# Reshaping a nanobody against a UPF0033 protein

A tryptophan sits on a helix of our target, a UPF0033 domain-containing protein from Pseudomonadota, offering both a broad ring and a hydrogen-bond donor. The site around it mixes hydrophobic and polar helical residues with a cysteine and proline from a loop.

Target sequence: MKEINLERLLCPMPVIKTQNALRGMQSGEQLKVICTDPGTMHDIPAWCKVNDYILVEAKQVEDKYQFVIEVK

Starting nanobody (VHH): QWQLVESGGGLVQAGGSLRLSCTASGFTISTYPMAWYRQTAGNEREWVAFILDDGFALYAKSVKGRFTISRDNAKNTVYLQMNSLKPEDTAVYYCATVELISGDHYETHWGQGTPVTVSS

This is the structural model for those sequences.
Amino acid sequence: MKEINLERLLCPMPVIKTQNALRGMQSGEQLKVICTDPGTMHDIPAWCKVNDYILVEAKQVEDKYQFVIEVK
Amino acid sequence: QWQLVESGGGLVQAGGSLRLSCTASGFTISTYPMAWYRQTAGNEREWVAFILDDGFALYAKSVKGRFTISRDNAKNTVYLQMNSLKPEDTAVYYCATVELISGDHYETHWGQGTPVTVSS
Repeated sequence: MKEINLERLLCPMPVIKTQNALRGMQSGEQLKVICTDPGTMHDIPAWCKVNDYILVEAKQVEDKYQFVIEVK
Repeated sequence: QWQLVESGGGLVQAGGSLRLSCTASGFTISTYPMAWYRQTAGNEREWVAFILDDGFALYAKSVKGRFTISRDNAKNTVYLQMNSLKPEDTAVYYCATVELISGDHYETHWGQGTPVTVSS
């Protein structure tokens, strides 16, 4: 599973970098995203919904926010 | 070279509206994210709104429902429509974009800012 580390990045950078990473991926592939900006718990799910990506997982572990996004 | 020039700032009474413009030169905005930030004296720049190249827009909680970001790619211009203005919206407003330099390195380009004053 491809993983990107977006810790210590503030809005809008986590969404920008997630978008760029997904553009090169094929249907059924998954991307793990790691963030520390609490706003990402709203922003990344909202972006996935609008752009028709599958949000497989979104969770907080200590001070980090982790997402697994699947390309349809 | 990439340049961003803001305009449309000024003095307005609370409850009023302003539309800010940011015109780009040296690049075309059509494939770049565009953003508005603002800054009050003694504080760091605060994110206000951004719009991706695909039209996805996000807003800071303090301005959601009152401000609208939009892009006009034909004019190489991004706008911030500010409605229901409050004295707390008083700030210098900056336009920004990010350029991918290499791999995972991005450079942020800023305009010089346009001041907005909202009087009570």

All structures and effects here come from comparing computed complexes, and none is measured. Residues are numbered sequentially along each chain, not by an antibody scheme. Every mutation is in the binder, and each mutant is built from and compared with the reference, the best design so far.

## 1. p.Asp53Tyr + p.Phe56Thr

In the binder's CDR2 loop, Asp53 hydrogen-bonds to target Gln19 and forms a salt bridge with target Arg23, while Phe56 rests against target Ala46, Trp47 and Val50. Which way, if any, do tyrosine at 53 and threonine at 56 move binding?

Prediction: Downward. The mutant cannot be placed reliably on the target. Losing either the charge pair or the ring at 56 could be responsible.

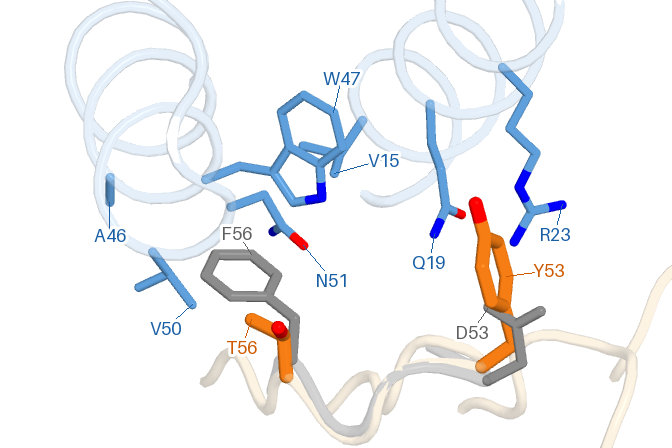
Mutations p.Asp53Tyr + p.Phe56Thr overlaid on the earlier pose, with old side chains gray, new ones orange and target residues, including Gln19, Arg23 and Trp47, blue. Dashes in these pictures mark polar contacts in a single prediction; the description keeps to bonds found in a majority of the models.

## 2. p.Pro33Phe

Pro33 in CDR1 lies against target Ile16. Does phenylalanine here make the nanobody bind any differently?

Prediction: Yes, more weakly. No dependable complex emerges, perhaps because the large ring does not fit where compact proline does.

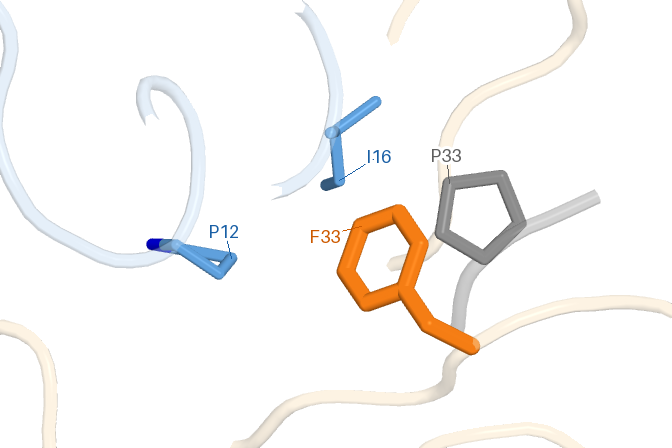
Mutation p.Pro33Phe beside target Pro12 and Ile16.

## 3. p.Asp53Glu

Binder Asp53 pairs with target Gln19 and Arg23. Is lengthening it to glutamate a gain or a loss for binding?

Prediction: Neither one. Glu53 keeps the hydrogen bond and the salt bridge, suggesting that the carboxylate matters more than its reach. Aspartate stays.

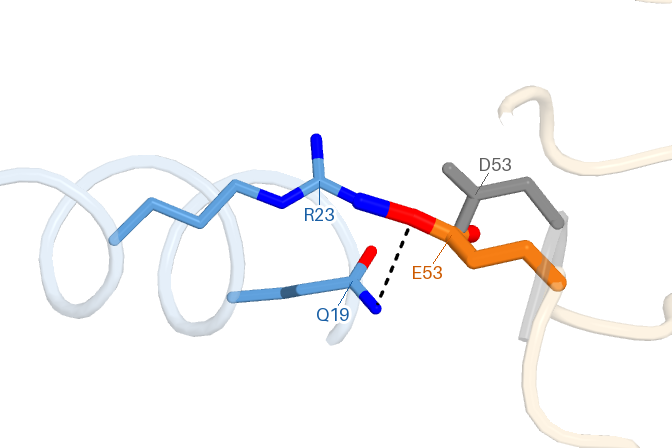
Mutation p.Asp53Glu with target Gln19 and Arg23.

## 4. p.Phe56Arg

Binder Phe56 covers target Ala46, Trp47 and Val50. Does an arginine mutant hold on more tightly?

Prediction: Seemingly not; its grip loosens. Its contacts are uncertain, but a charged side chain is probably a poor substitute for a ring on this hydrophobic patch.

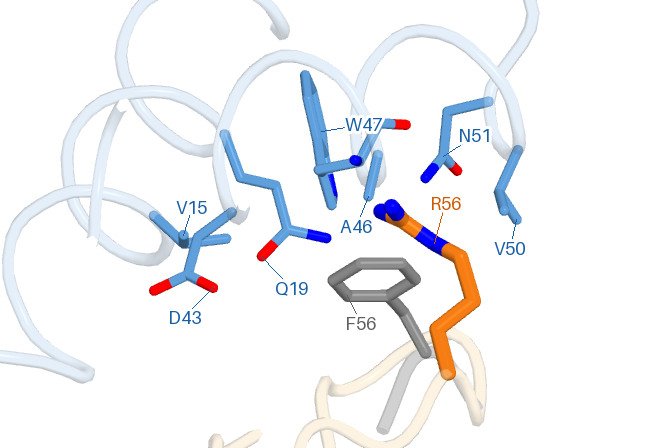
Mutation p.Phe56Arg overlaid on the earlier pose, near target Ala46, Trp47 and Val50.

## 5. p.Leu52Ser

Leu52 in CDR2 touches target Gln19 and Trp47. What is the expected effect of serine here?

Prediction: Diminished binding. The binder's placement becomes doubtful. Small, polar serine may leave bare a surface that leucine covers.

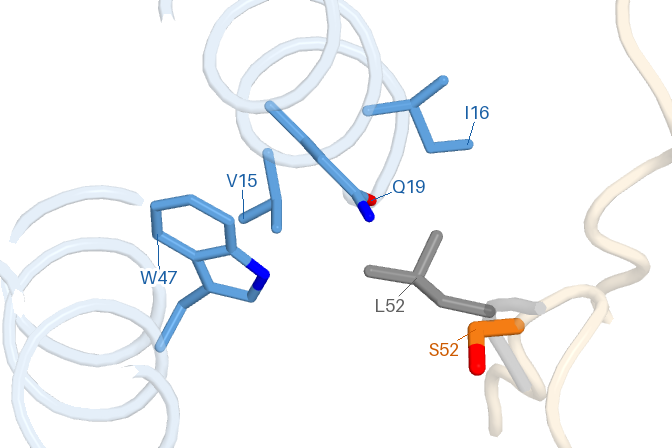
Mutation p.Leu52Ser among target Val15, Ile16, Gln19 and Trp47.

## 6. p.Leu58Ser

Leu58 in CDR2 presses against target Asp43. In what direction, if any, does serine move binding?

Prediction: Upward. Ser58 hydrogen-bonds to target Asp43, and binder Asp54 gains hydrogen bonds to target Trp47 and Asn51. Binder Phe56 trades target Val50 for Asp43. Removing a bulky, greasy group beside a charge may let the loop settle differently. This mutant becomes the reference.

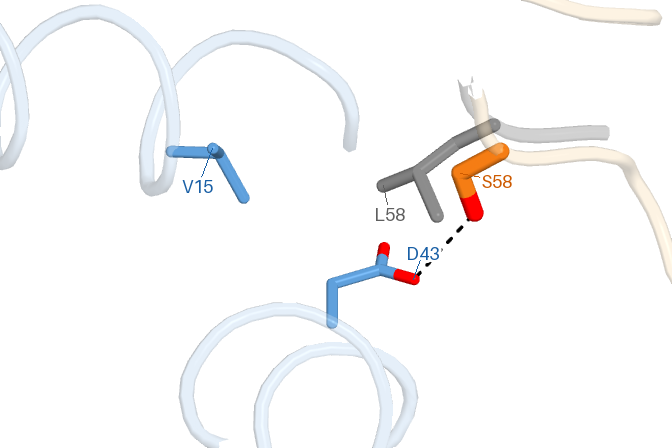
Mutation p.Leu58Ser near target Val15 and Asp43.

## 7. p.Pro33Ile + p.Tyr106Gln

Binder Pro33 meets target Ile16, and Tyr106 in CDR3 now lies across target Met13, Ile16 and Lys17. Do isoleucine at 33 and glutamine at 106 change binding?

Prediction: No, essentially not. Ile33 touches target Pro12 and Ile16, while Gln106 touches target Met13 and hydrogen-bonds to Lys17. Binder Val98 picks up target Met13, and binder Leu100 reaches target Ile16 and Asn20. These additions may offset the lost ring. Neither mutation is kept.

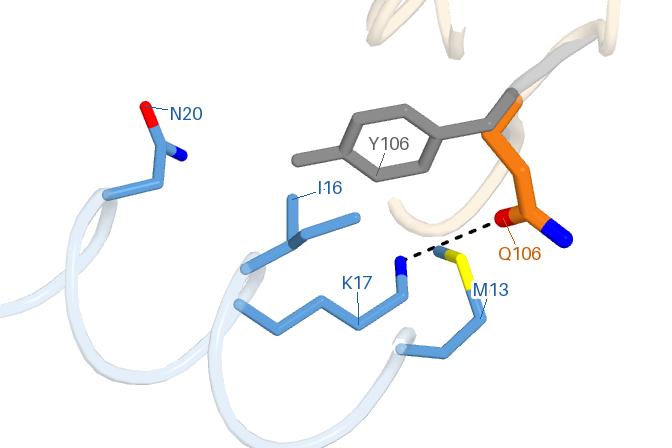
Mutation p.Tyr106Gln with target Met13, Ile16, Lys17 and Asn20.

## 8. p.Pro33Ala + p.Phe56Asp

Binder Pro33 contacts target Ile16, and binder Phe56 contacts target Asp43, Ala46 and Trp47. Are alanine at 33 and aspartate at 56 a gain or a loss?

Prediction: A large loss. No reliable arrangement is found. Aspartate removes the ring and may repel target Asp43, though alanine's share cannot be separated.

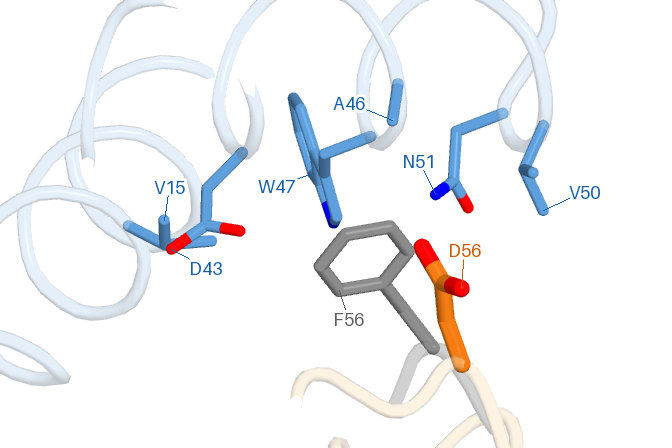
Mutation p.Phe56Asp overlaid on the earlier pose, near target Asp43, Ala46 and Trp47.

## 9. p.Leu52Glu + p.Phe56Gly

Binder Leu52 now only grazes target Val15, Ile16, Gln19 and Trp47, while binder Phe56 leans on target Asp43, Ala46 and Trp47. With glutamate at 52 and glycine at 56, does the nanobody hold tighter?

Prediction: Seemingly not; its grip loosens greatly. The bound geometry is unclear. Stripping hydrophobic cover from around target Trp47 is a plausible cause.

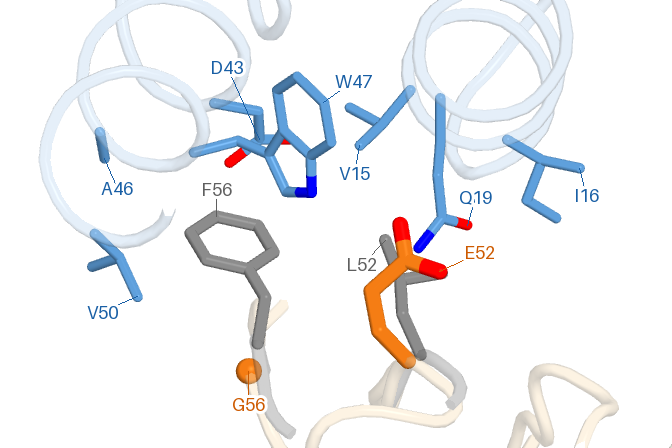
Mutations p.Leu52Glu + p.Phe56Gly overlaid on the earlier pose, near target Val15, Gln19 and Trp47.

## 10. p.Tyr106Phe

Binder Tyr106 spans target Met13, Ile16 and Lys17. What should we expect from phenylalanine, which lacks its hydroxyl?

Prediction: Enhanced binding. Phe106 keeps those contacts and adds target Asn20. In this design, the less polar ring may sit more snugly along the helix. The mutation is carried forward.

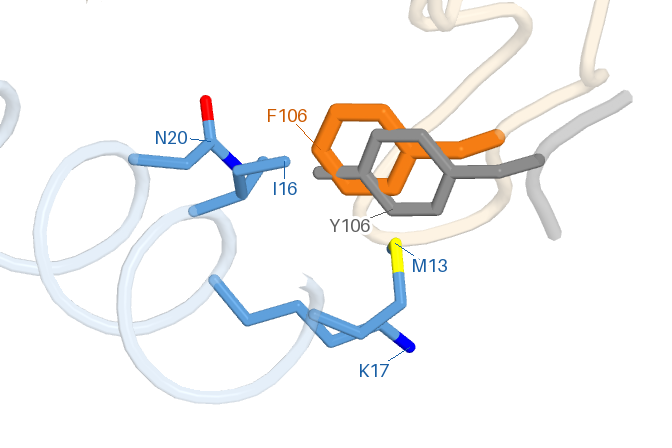
Mutation p.Tyr106Phe beside target Met13, Ile16, Lys17 and Asn20.

## 11. p.Asp53Lys + p.Leu100His

Binder Asp53 engages target Gln19 and Arg23, and Leu100 in CDR3 just brushes target Asn20. Which way do lysine at 53 and histidine at 100 move binding?

Prediction: Sharply downward. The contacts cannot be assigned with confidence. Lysine probably turns attraction to target Arg23 into repulsion, although histidine may also contribute.

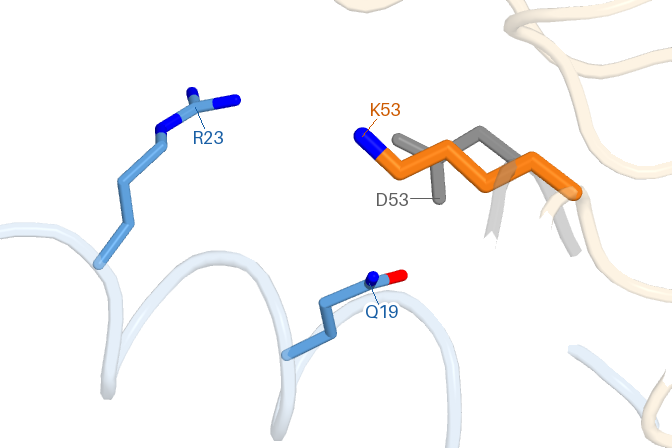
Mutation p.Asp53Lys with target Gln19 and Arg23.

## 12. p.Asp54Glu + p.Val98Ile

Asp54 in CDR2 hydrogen-bonds to target Gln19, Trp47 and Asn51, and Val98 in CDR3 touches target Ile16. With glutamate at 54 and isoleucine at 98, does the nanobody bind differently?

Prediction: Yes, more strongly. Glu54 loses the bond to target Gln19, keeps the others and nestles against target Asn51. Ile98 reaches target Met13 as well as Ile16, and binder Leu100 settles onto target Asn20. Either longer side chain could be filling spare room, and both enter the reference.

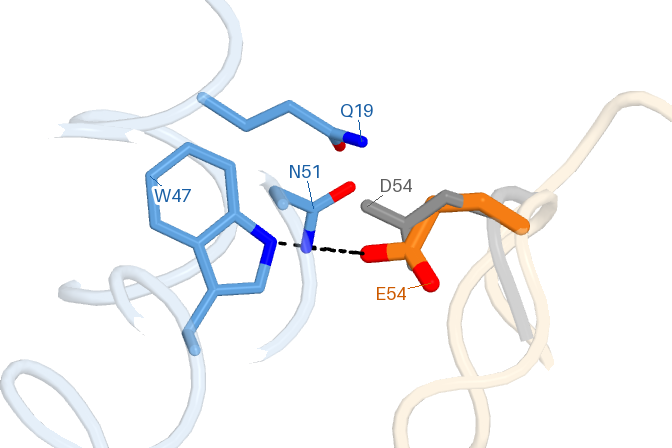
Mutation p.Asp54Glu with target Gln19, Trp47 and Asn51.

## 13. p.Phe56Tyr

Binder Phe56 sits over target Asp43, Ala46 and Trp47. Is tyrosine a gain or a loss?

Prediction: Neither one. Tyr56 preserves that packing and adds a hydrogen bond to target Asp43. The ring seems to be what counts, and the new bond may only repay the cost of taking a hydroxyl out of water. Phenylalanine stays.

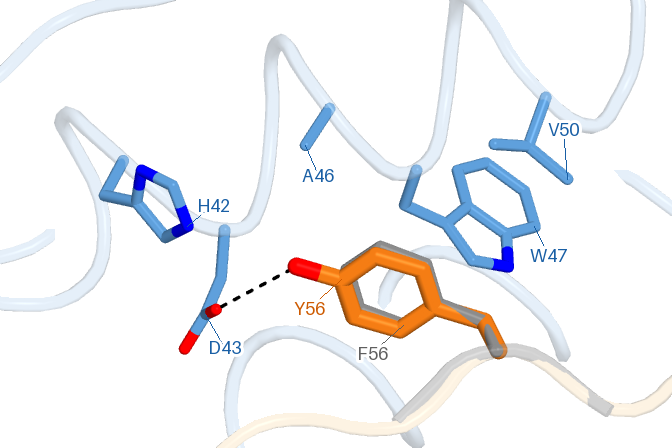
Mutation p.Phe56Tyr near target Asp43, Ala46 and Trp47.

## 14. p.Phe50Val

Phe50 in CDR2 contacts target Pro12 and Val15. Does a valine mutant hold on more tightly?

Prediction: Seemingly yes. Val50 touches only target Pro12, but binder Leu52 now rests on target Ile16, and binder Glu54 gains a hydrogen bond to target Gln19. Less bulk may let these neighbours approach more closely. Val50 joins the reference.

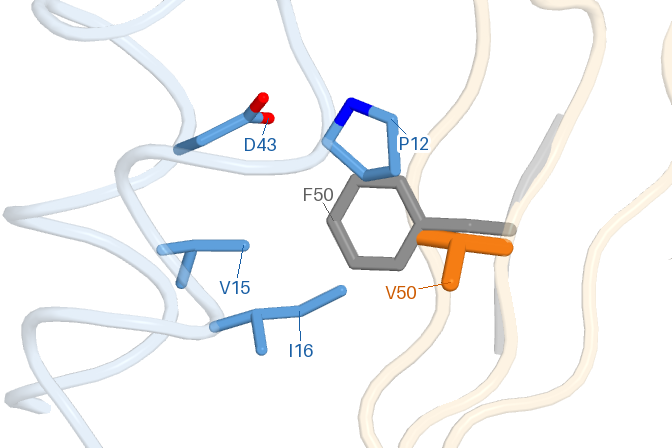
Mutation p.Phe50Val among target Pro12, Val15, Ile16 and Asp43.

## 15. p.Ser58Ala

Binder Ser58 hydrogen-bonds to target Asp43. What is the expected effect of alanine?

Prediction: Essentially none. Ala58 loses the bond and makes only glancing contact with that aspartate. The earlier gain therefore probably owes more to removing leucine than to adding a hydroxyl. Serine is retained.

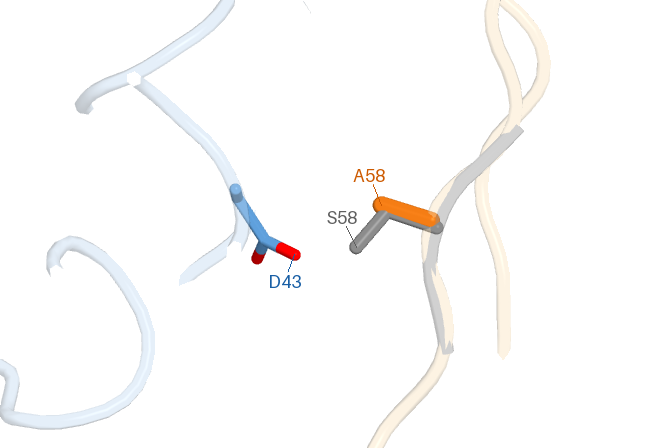
Mutation p.Ser58Ala beside target Asp43.

## 16. p.Glu54Asp

Binder Glu54 hydrogen-bonds to target Gln19, Trp47 and Asn51, and also lies against the last. Which way does restoring aspartate move binding?

Prediction: It stays put. Asp54 makes the same hydrogen bonds, which may be enough. Binder Phe106 loses target Ile16 and Asn20, and binder Gly103 loses a backbone hydrogen bond to that asparagine, without evident cost. This hints that binder Ile98 matters in mutant 12, though the background has since changed. Glutamate stays.

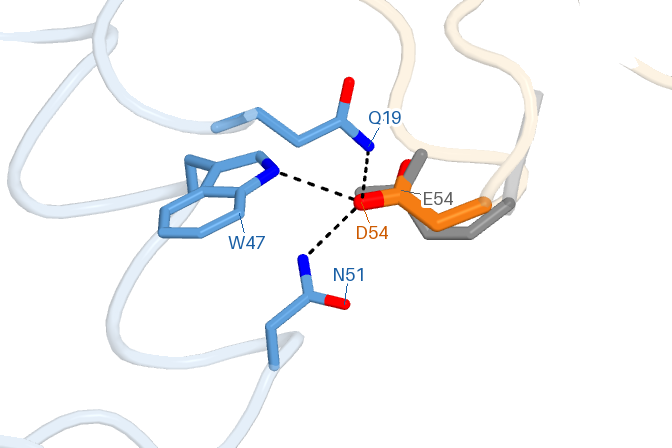
Mutation p.Glu54Asp with target Gln19, Trp47 and Asn51.

## 17. p.Phe106Tyr

Binder Phe106 covers target Met13, Ile16, Lys17 and Asn20. Does returning to tyrosine alter binding?

Prediction: No, not appreciably. Tyr106 keeps target Met13 and Lys17, binder Leu100 picks up target Ile16, and binder Gly103 loses its backbone bond to target Asn20. Phenylalanine's earlier advantage apparently depends on the surrounding design, in a way the contacts do not fully explain. The reference stands.

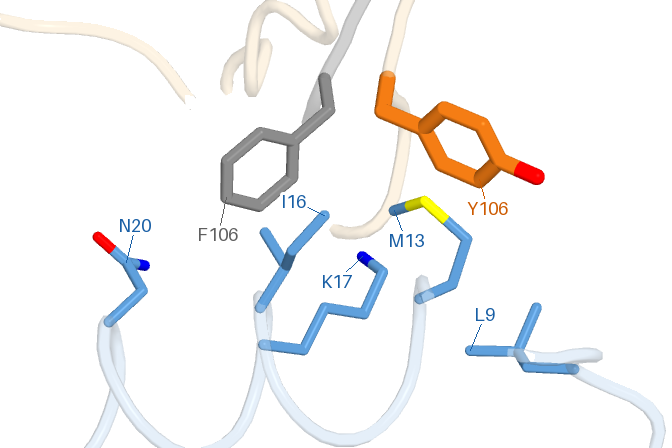
Mutation p.Phe106Tyr near target Met13, Ile16, Lys17 and Asn20.

## 18. p.Ile98Phe

Binder Ile98 touches target Met13 and Ile16. Is phenylalanine a gain or a loss?

Prediction: Neither one. Phe98 keeps both and extends to target Pro12, while binder Leu52 loses target Ile16, so the changes may cancel. Isoleucine remains.

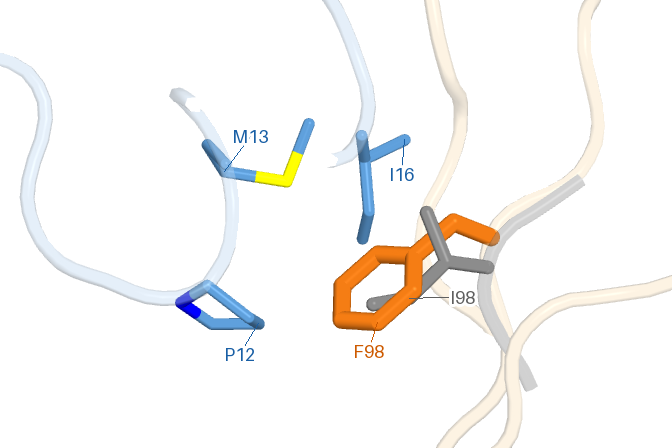
Mutation p.Ile98Phe with target Pro12, Met13 and Ile16.

## 19. p.Phe56Val

Binder Phe56 rests on target Asp43, Ala46 and Trp47. Does valine give a tighter hold?

Prediction: Seemingly not; the grip loosens greatly. No trustworthy placement results. Valine is hydrophobic too, so this patch appears to need the reach and flat face of a ring.

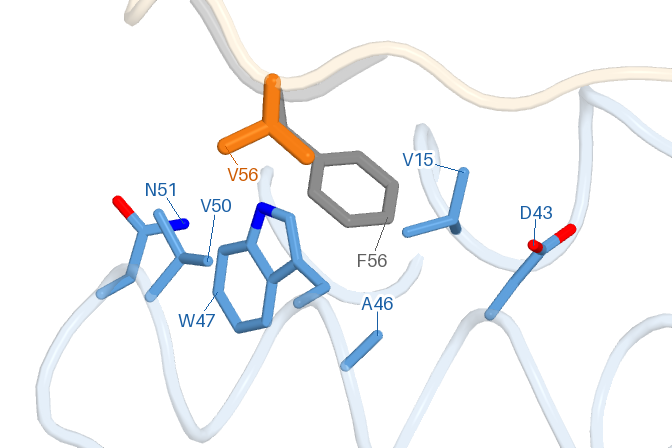
Mutation p.Phe56Val overlaid on the earlier pose, near target Asp43, Ala46 and Trp47.

## The resulting design

The best design is mutant 14, carrying p.Phe50Val + p.Asp54Glu + p.Leu58Ser + p.Val98Ile + p.Tyr106Phe. It is predicted to bind far better than the starting nanobody, and its interface is modelled with confidence.

Final sequence: QWQLVESGGGLVQAGGSLRLSCTASGFTISTYPMAWYRQTAGNEREWVAVILDEGFASYAKSVKGRFTISRDNAKNTVYLQMNSLKPEDTAVYYCATIELISGDHFETHWGQGTPVTVSS

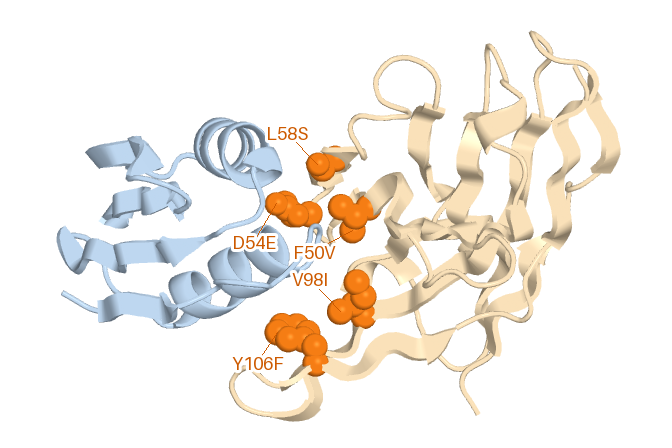
The whole final complex, with the target pale blue, the binder pale orange and side chains that differ from the start as orange spheres.

## What this target wants

The predictions most clearly favor an aromatic ring at binder position 56, against target Asp43, Ala46 and Trp47. Phenylalanine and tyrosine both serve, while every mutant lacking the ring fares worse. They also favor an acid at 53, facing target Gln19 and Arg23. At 54, either acid can hydrogen-bond to target Gln19, Trp47 and Asn51.

Nearby, smaller side chains do better: valine over phenylalanine at binder position 50, and serine or alanine over leucine at 58. Along target Met13 and Ile16, the predictions favor hydrophobic cover from CDR3, with isoleucine or phenylalanine at 98 and phenylalanine at 106. That last position is fairly tolerant, since tyrosine does about as well in the final design.

Binder Pro33 and Leu52 add contacts with target Ile16. The binder's own framework Trp47 meets target Cys11 and Pro12, and binder Gly103 and Asp104 make backbone hydrogen bonds to target Asn20 and Lys17, respectively, though no mutant tests positions 47, 103 or 104.

The predictions argue against losing the ring at 56, placing phenylalanine at 33 or shrinking 52 to serine. Lysine or tyrosine at 53 also looks risky, although each appears only alongside another mutation. Extra contacts alone promise little here: matching each side chain's size and charge to its patch of the target seems to matter more.